The target is a Fis family transcriptional regulator from Enterococcus.

Target sequence: MDFNELLSIYPNASLHALPASEPMLFSFPSKTGYIWIPKAQLSVTEMHLLQHLAEEKTLIHECDTHPWYRLLLLQKPIAITEGNYRIIQIAWNQTQRLDSTSWLEEIRIMMPQLVDAFFVTDQYAILIEKQDAHSFSTNELAGLFLALDGDFDSYSRIYVGYFHPSTVTFYKIFAEEEAIFSFFQSTRRQEAASDLAMLIVSYCTKQALASSYLLHALAAHWFSDSDLPLILTTLWDNQGNISSTAKELFMHRNTLQYKLDKFQQTSLLNLKETNQLFLCQLLIENFIDSVVS

Starting minibinder sequence: SSPVSRRFRELLERVYDKILEFKRAGDFGRMADLLDRFVQFIGAFSDSPAFRDDPEVQAALRSYAARSSELRRAFRRFL

This is the structural model for those sequences.
Amino acid sequence: MDFNELLSIYPNASLHALPASEPMLFSFPSKTGYIWIPKAQLSVTEMHLLQHLAEEKTLIHECDTHPWYRLLLLQKPIAITEGNYRIIQIAWNQTQRLDSTSWLEEIRIMMPQLVDAFFVTDQYAILIEKQDAHSFSTNELAGLFLALDGDFDSYSRIYVGYFHPSTVTFYKIFAEEEAIFSFFQSTRRQEAASDLAMLIVSYCTKQALASSYLLHALAAHWFSDSDLPLILTTLWDNQGNISSTAKELFMHRNTLQYKLDKFQQTSLLNLKETNQLFLCQLLIENFIDSVVS
Amino acid sequence: SSPVSRRFRELLERVYDKILEFKRAGDFGRMADLLDRFVQFIGAFSDSPAFRDDPEVQAALRSYAARSSELRRAFRRFL
Repeated sequence: MDFNELLSIYPNASLHALPASEPMLFSFPSKTGYIWIPKAQLSVTEMHLLQHLAEEKTLIHECDTHPWYRLLLLQKPIAITEGNYRIIQIAWNQTQRLDSTSWLEEIRIMMPQLVDAFFVTDQYAILIEKQDAHSFSTNELAGLFLALDGDFDSYSRIYVGYFHPSTVTFYKIFAEEEAIFSFFQSTRRQEAASDLAMLIVSYCTKQALASSYLLHALAAHWFSDSDLPLILTTLWDNQGNISSTAKELFMHRNTLQYKLDKFQQTSLLNLKETNQLFLCQLLIENFIDSVVS
Repeated sequence: SSPVSRRFRELLERVYDKILEFKRAGDFGRMADLLDRFVQFIGAFSDSPAFRDDPEVQAALRSYAARSSELRRAFRRFL
């Protein structure tokens, strides 16, 4: 059932890239994203039926041919060859239809060490990789998926898991990484690729950050200038390097240094200190809207 | 060369060809967006160990980096 057909039944339904976080909204996956329906318009039976149809379509498609689907999503034991494995999660937030068969063919050729690869929904895929000498880094995977997006006219976001020894309880690792990837998709971050190192501090502190008057007040006070969040985020991404930051911002080095000096004078921060630059990044990431101009 | 090496070089070619398709169609917004992503793709592998000892991939990366630089200069008003 496509979204337009659904609207004839539920006229207050809306289509979104992400699942609903509000308790009064029911959401479920579709071919083109997530459908949100106010719970007031649904019986308990309707919610169960919609969820069951979405889940059954996914299960029928992937369950019988993918051993790691059984392990990770059904939590059933499988035979696992000894080694180190990682999970790569991919989500598409575009309404354009992805040719999932062709995409899987391409990724298996590019990554011959994959032991399993499948779509959980039309917009969410999982890759399972056994470690070998030719495994791609997180940065290389980020680049590869940008290229694949170009090839398939799509926009993906990914989470690159770290390698772990094989275990029958690998579903526990997946459950936590799935939660971290879901958190990433709800953040204000604009990066297409992520890993644990990028997200762990924000993920573990999200409740405290959301409720902190102090941190909201500092973010509001320090970042009222519209170009400062972009400048400091770019500086963080460049490991504090002024020359490469200025180059990325298309800004003269002296102009960048002047802006940083002005901020340091008013905040009394030293942005050469990693902890202090990180405080700025944490505040911008969690309390400031997108820095895209 | 290996099947991975050949497929990687074909991916470079297909993505660059699509950039040129957007250029011919006059869709300079999509052209500029895809070109930026393509440059990031090239950068990710130019300084990495993944294909360090693969001269065909390294030559392709250098060639497409140069072509991408030329194309960027030609369309500076969109970048």

All structures and effects on binding described here are computed predictions, plausible but not measured.

The first mutant, F45M, ranks far worse than the starting design. Phe45, on the binder's second helix, rests against the target's Phe136, Glu140 and Leu144, and with methionine there the calculation finds no reliable binding pose. Methionine is also hydrophobic, so the result suggests that this patch needs the broad, rigid face of a ring. The starting design remains the incumbent, the best design so far.

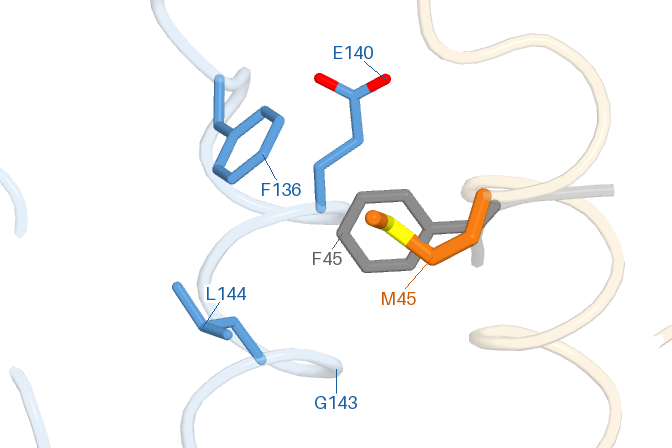
F45M is shown with the old side chain in gray, the new one in orange, and target residues Phe136, Glu140, Gly143 and Leu144 in blue. These views use one predicted model apiece and draw its polar contacts as dashes; the discussion ignores those that don't recur across predictions.

With R37Q, predicted affinity decreases sharply. Arg37 on the second helix lies against the target's Leu146, whereas the glutamine mutant cannot be placed with confidence. Glutamine keeps part of the aliphatic stem that could touch a leucine, so this contact does not explain so large a drop.

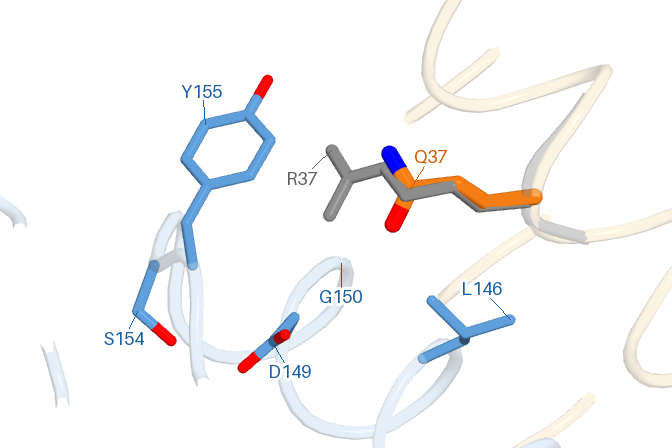
R37Q is overlaid on the incumbent's pose, beside target residues Leu146, Asp149, Gly150, Ser154 and Tyr155.

R14Y is strongly disfavored by the calculation. From the binder's first helix, Arg14 forms salt bridges with the target's Glu106 and Asp151. Tyrosine offers these carboxylates no positive charge, which probably explains why no convincing complex emerges.

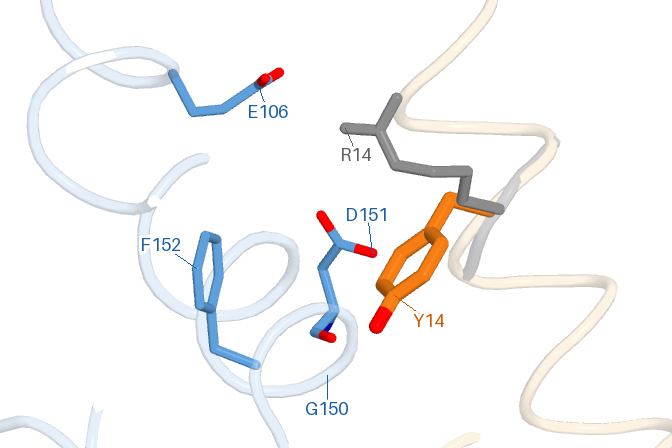
R14Y is superimposed on the incumbent's pose, with target residues Glu106, Gly150, Asp151 and Phe152.

The double mutant R14L/A44P ranks far below the incumbent and has no dependable pose. Leucine cannot make the salt bridges of Arg14. On the second helix, Ala44 touches the target's Asn139, and proline, which lacks a backbone amide hydrogen, may distort that turn. Either substitution could be responsible, or both.

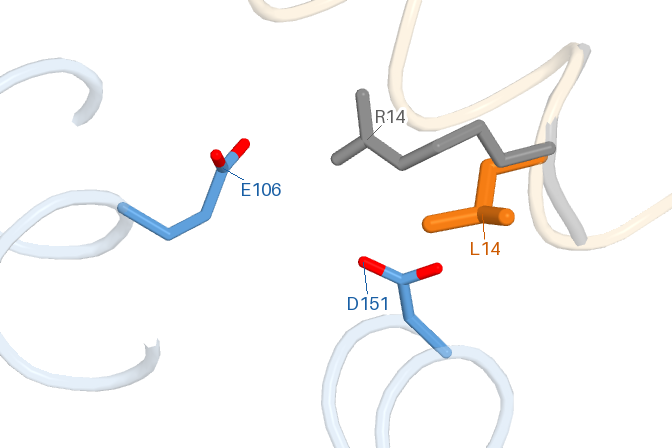
R14L is laid onto the incumbent's pose, next to target residues Glu106 and Asp151.

D33F is expected to give a stronger binder. Asp33 on the second helix hydrogen-bonds to the target's Tyr155, and Phe33 packs against that tyrosine instead. The binder's Arg37 also gains a salt bridge with the target's Asp149. The benefit may come from the new packing or from adjustments nearby. This mutant becomes the incumbent.

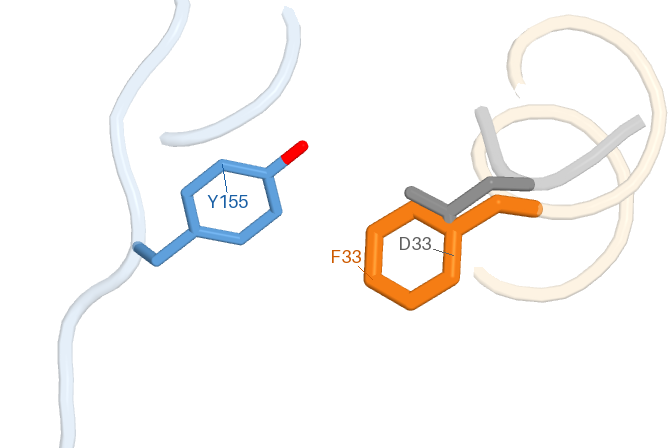
D33F is shown with the target's Tyr155.

For V15M/F41N, predicted affinity falls steeply, and no trustworthy pose is found. Val15 on the first helix touches the target's Ala147 and Asp151, while Phe41 on the second covers the target's Gly143, Leu144 and Ala147. A small, polar asparagine may cover this nonpolar surface poorly, and methionine may crowd it, but the two effects cannot be separated.

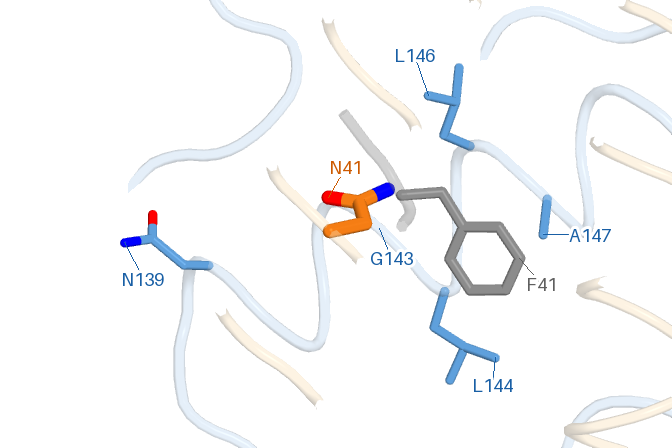
F41N appears with target residues Asn139, Gly143, Leu144, Leu146 and Ala147.

F45M, now made in the design carrying Phe33, again ranks far worse. The binder adopts a different pose, in which Met45 touches the target's Asn139 instead of Phe136, Glu140 and Leu144. This suggests that the ring helps position the whole binder.

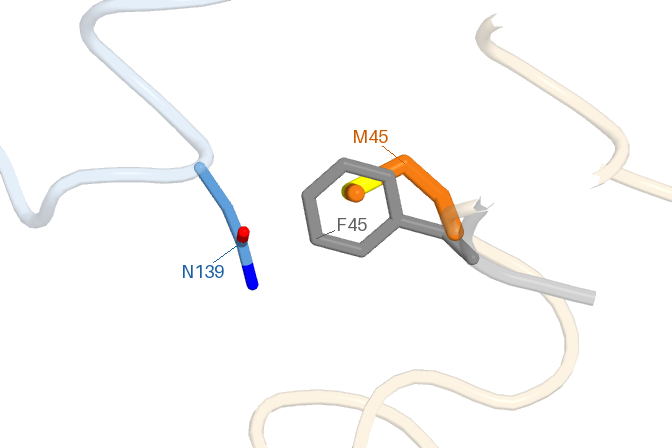
F45M is shown near the target's Asn139, with the old binder laid onto the new pose.

F8V brings a large decrease in predicted affinity. Phe8 on the first helix leans on the target's Met110, whose sulfur-containing side chain pairs well with aromatic rings. Valine is probably too short to reach it and is also less suited to a helix. The mutant's placement is left uncertain.

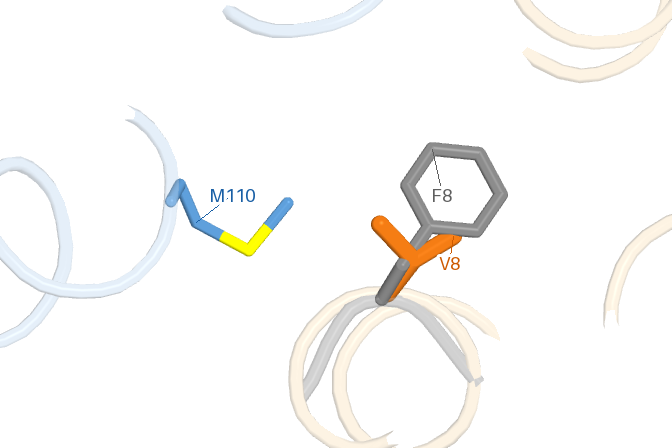
F8V is overlaid on the incumbent's pose, beside the target's Met110.

R37N is favored by the calculation. Asn37 keeps the contact with the target's Leu146 but gives up the salt bridge to Asp149, and the binder's Ser48 stops packing against the target's Glu140. These losses do not explain the improvement. The contrast with glutamine could reflect side-chain length or the different neighbor at binder position 33. The incumbent now carries D33F/R37N.

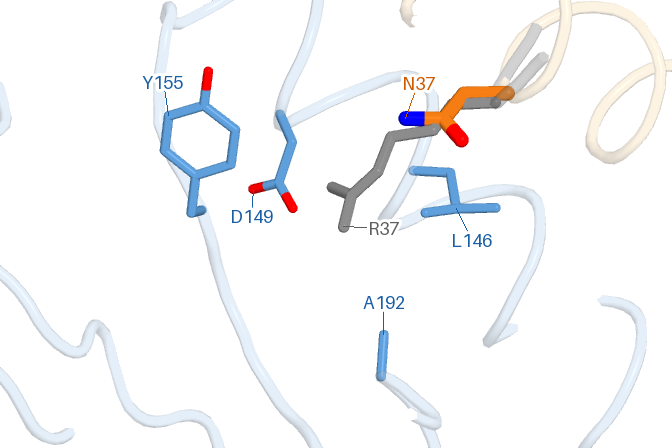
R37N is drawn with target residues Leu146, Asp149, Tyr155 and Ala192.

On this background, F45M is expected to make a much weaker binder. The incumbent's Phe45 still sits against the target's Phe136, Glu140 and Leu144, and the methionine mutant has no well-defined placement. The same outcome on three backgrounds strengthens the inference that hydrophobicity alone is not enough here.

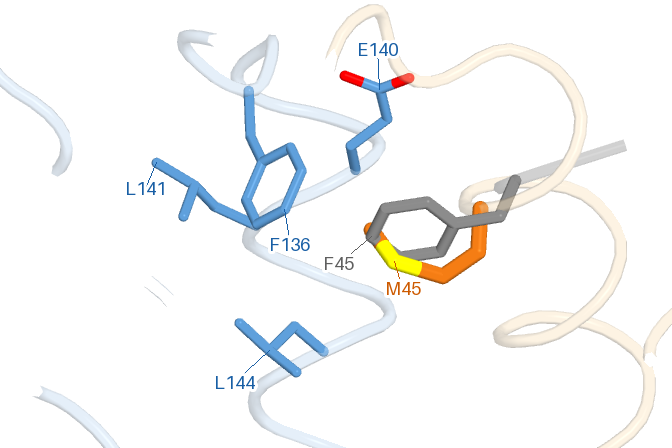
F45M is superimposed on the incumbent's pose, with target residues Phe136, Glu140, Leu141 and Leu144.

With R7A/F33E, predicted affinity increases. On the first helix, Ala7 loses the arginine's salt bridge to the target's Glu106 but still touches Ile109. Glu33 gives up the packing against the target's Tyr155 and makes no lasting contact. The contacts do not account for the gain, although alanine and glutamate both suit helices. Neither substitution can be credited alone, and both pass into the new incumbent.

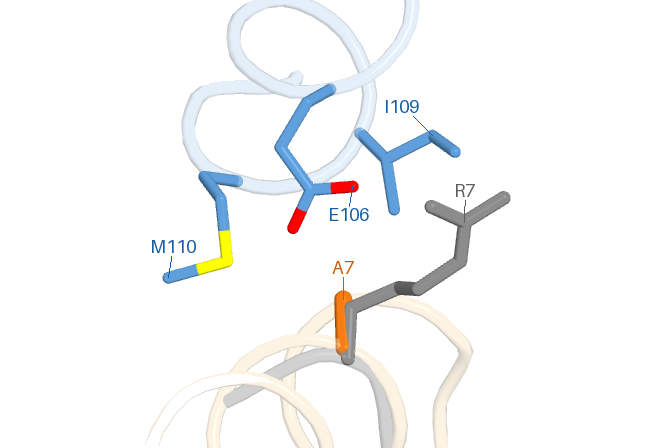
R7A is shown with target residues Glu106, Ile109 and Met110.

K18L/F45K is heavily disfavored, with no credible pose. Lys18 on the first helix hydrogen-bonds to the backbone of the target's Gly150 and Asp151, which a leucine side chain cannot do. Lys45 would bring a charge to the largely nonpolar patch that Phe45 covers. Both changes are plausibly harmful, but their shares are unknown.

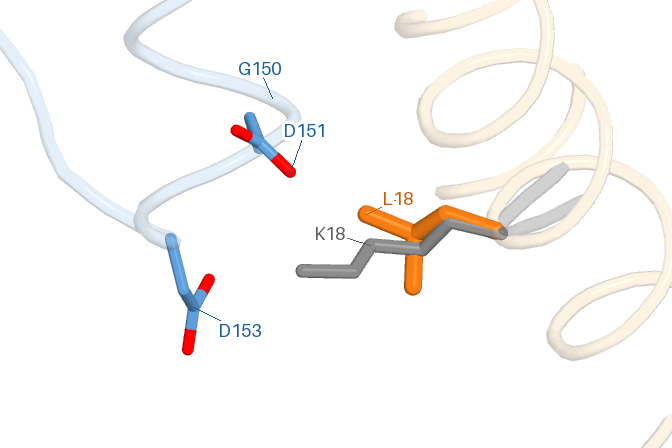
K18L is laid onto the incumbent's pose, near target residues Gly150, Asp151 and Asp153.

Q40G ranks far worse than the incumbent. Gln40 on the second helix lies against the target's Leu146, and glycine has no side chain to maintain that contact. Its flexibility may also loosen the helix that carries Phe41 and Phe45.

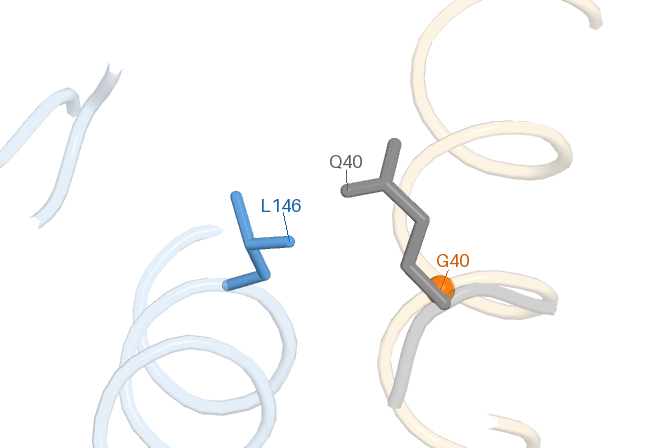
Q40G appears beside the target's Leu146.

F38L leaves predicted affinity about the same. Neither side chain at this second-helix position touches the target consistently, which may explain the tolerance. The binder's Asn37 gains a hydrogen bond to the backbone of the target's Leu146 without evident benefit, and the substitution is not kept.

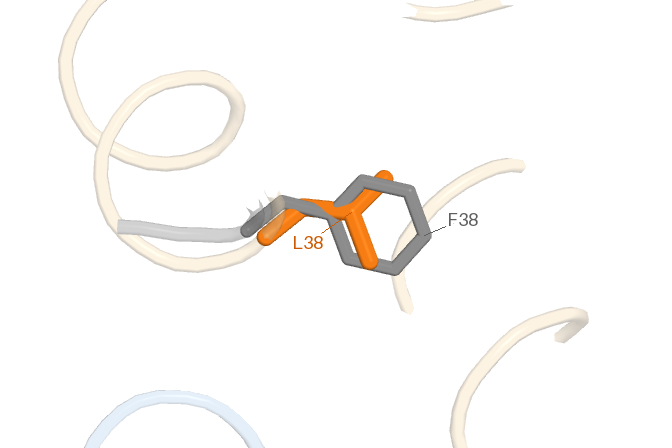
F38L is shown with no target residue close enough to be drawn.

The best design overall carries R7A/D33E/R37N and ranks far better than the start. Its interface is confidently predicted and includes a salt bridge from the binder's Arg30 to the target's Asp153.

Final sequence: SSPVSRAFRELLERVYDKILEFKRAGDFGRMAELLDNFVQFIGAFSDSPAFRDDPEVQAALRSYAARSSELRRAFRRFL

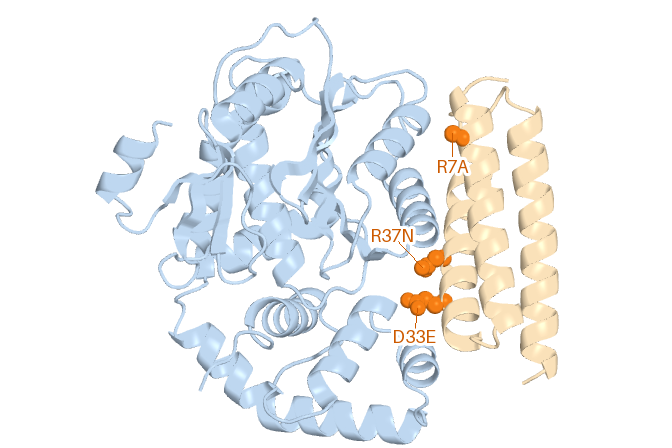
The final complex shows the target in pale blue and the binder in pale orange, with side chains that differ from the start as orange spheres.

Against this target, the predictions favor a binder with a hydrophobic face edged by positive charge. The clearest preferences are for aromatic rings at binder position 45, against the target's Phe136 and Leu144, and at position 8, against its Met110. The binder's Leu11, Val15 and Phe41 complete that face around the target's Ala147, though none is tested alone. Binder position 14 appears to need a positive side chain for the target's Glu106 and Asp151, while Lys18 donates hydrogen bonds to the nearby target backbone. Beside the target's Leu146, the favored binder residues are Asn37 and Gln40.

Binder positions 7, 33 and 38 tolerate change, and not every salt bridge needs preserving. The predictions argue against replacing the rings at positions 8 and 45, and probably 41, with smaller, flexible or polar side chains, removing the charge of Arg14, and placing glycine, or probably proline, in the contacting stretch of the second helix.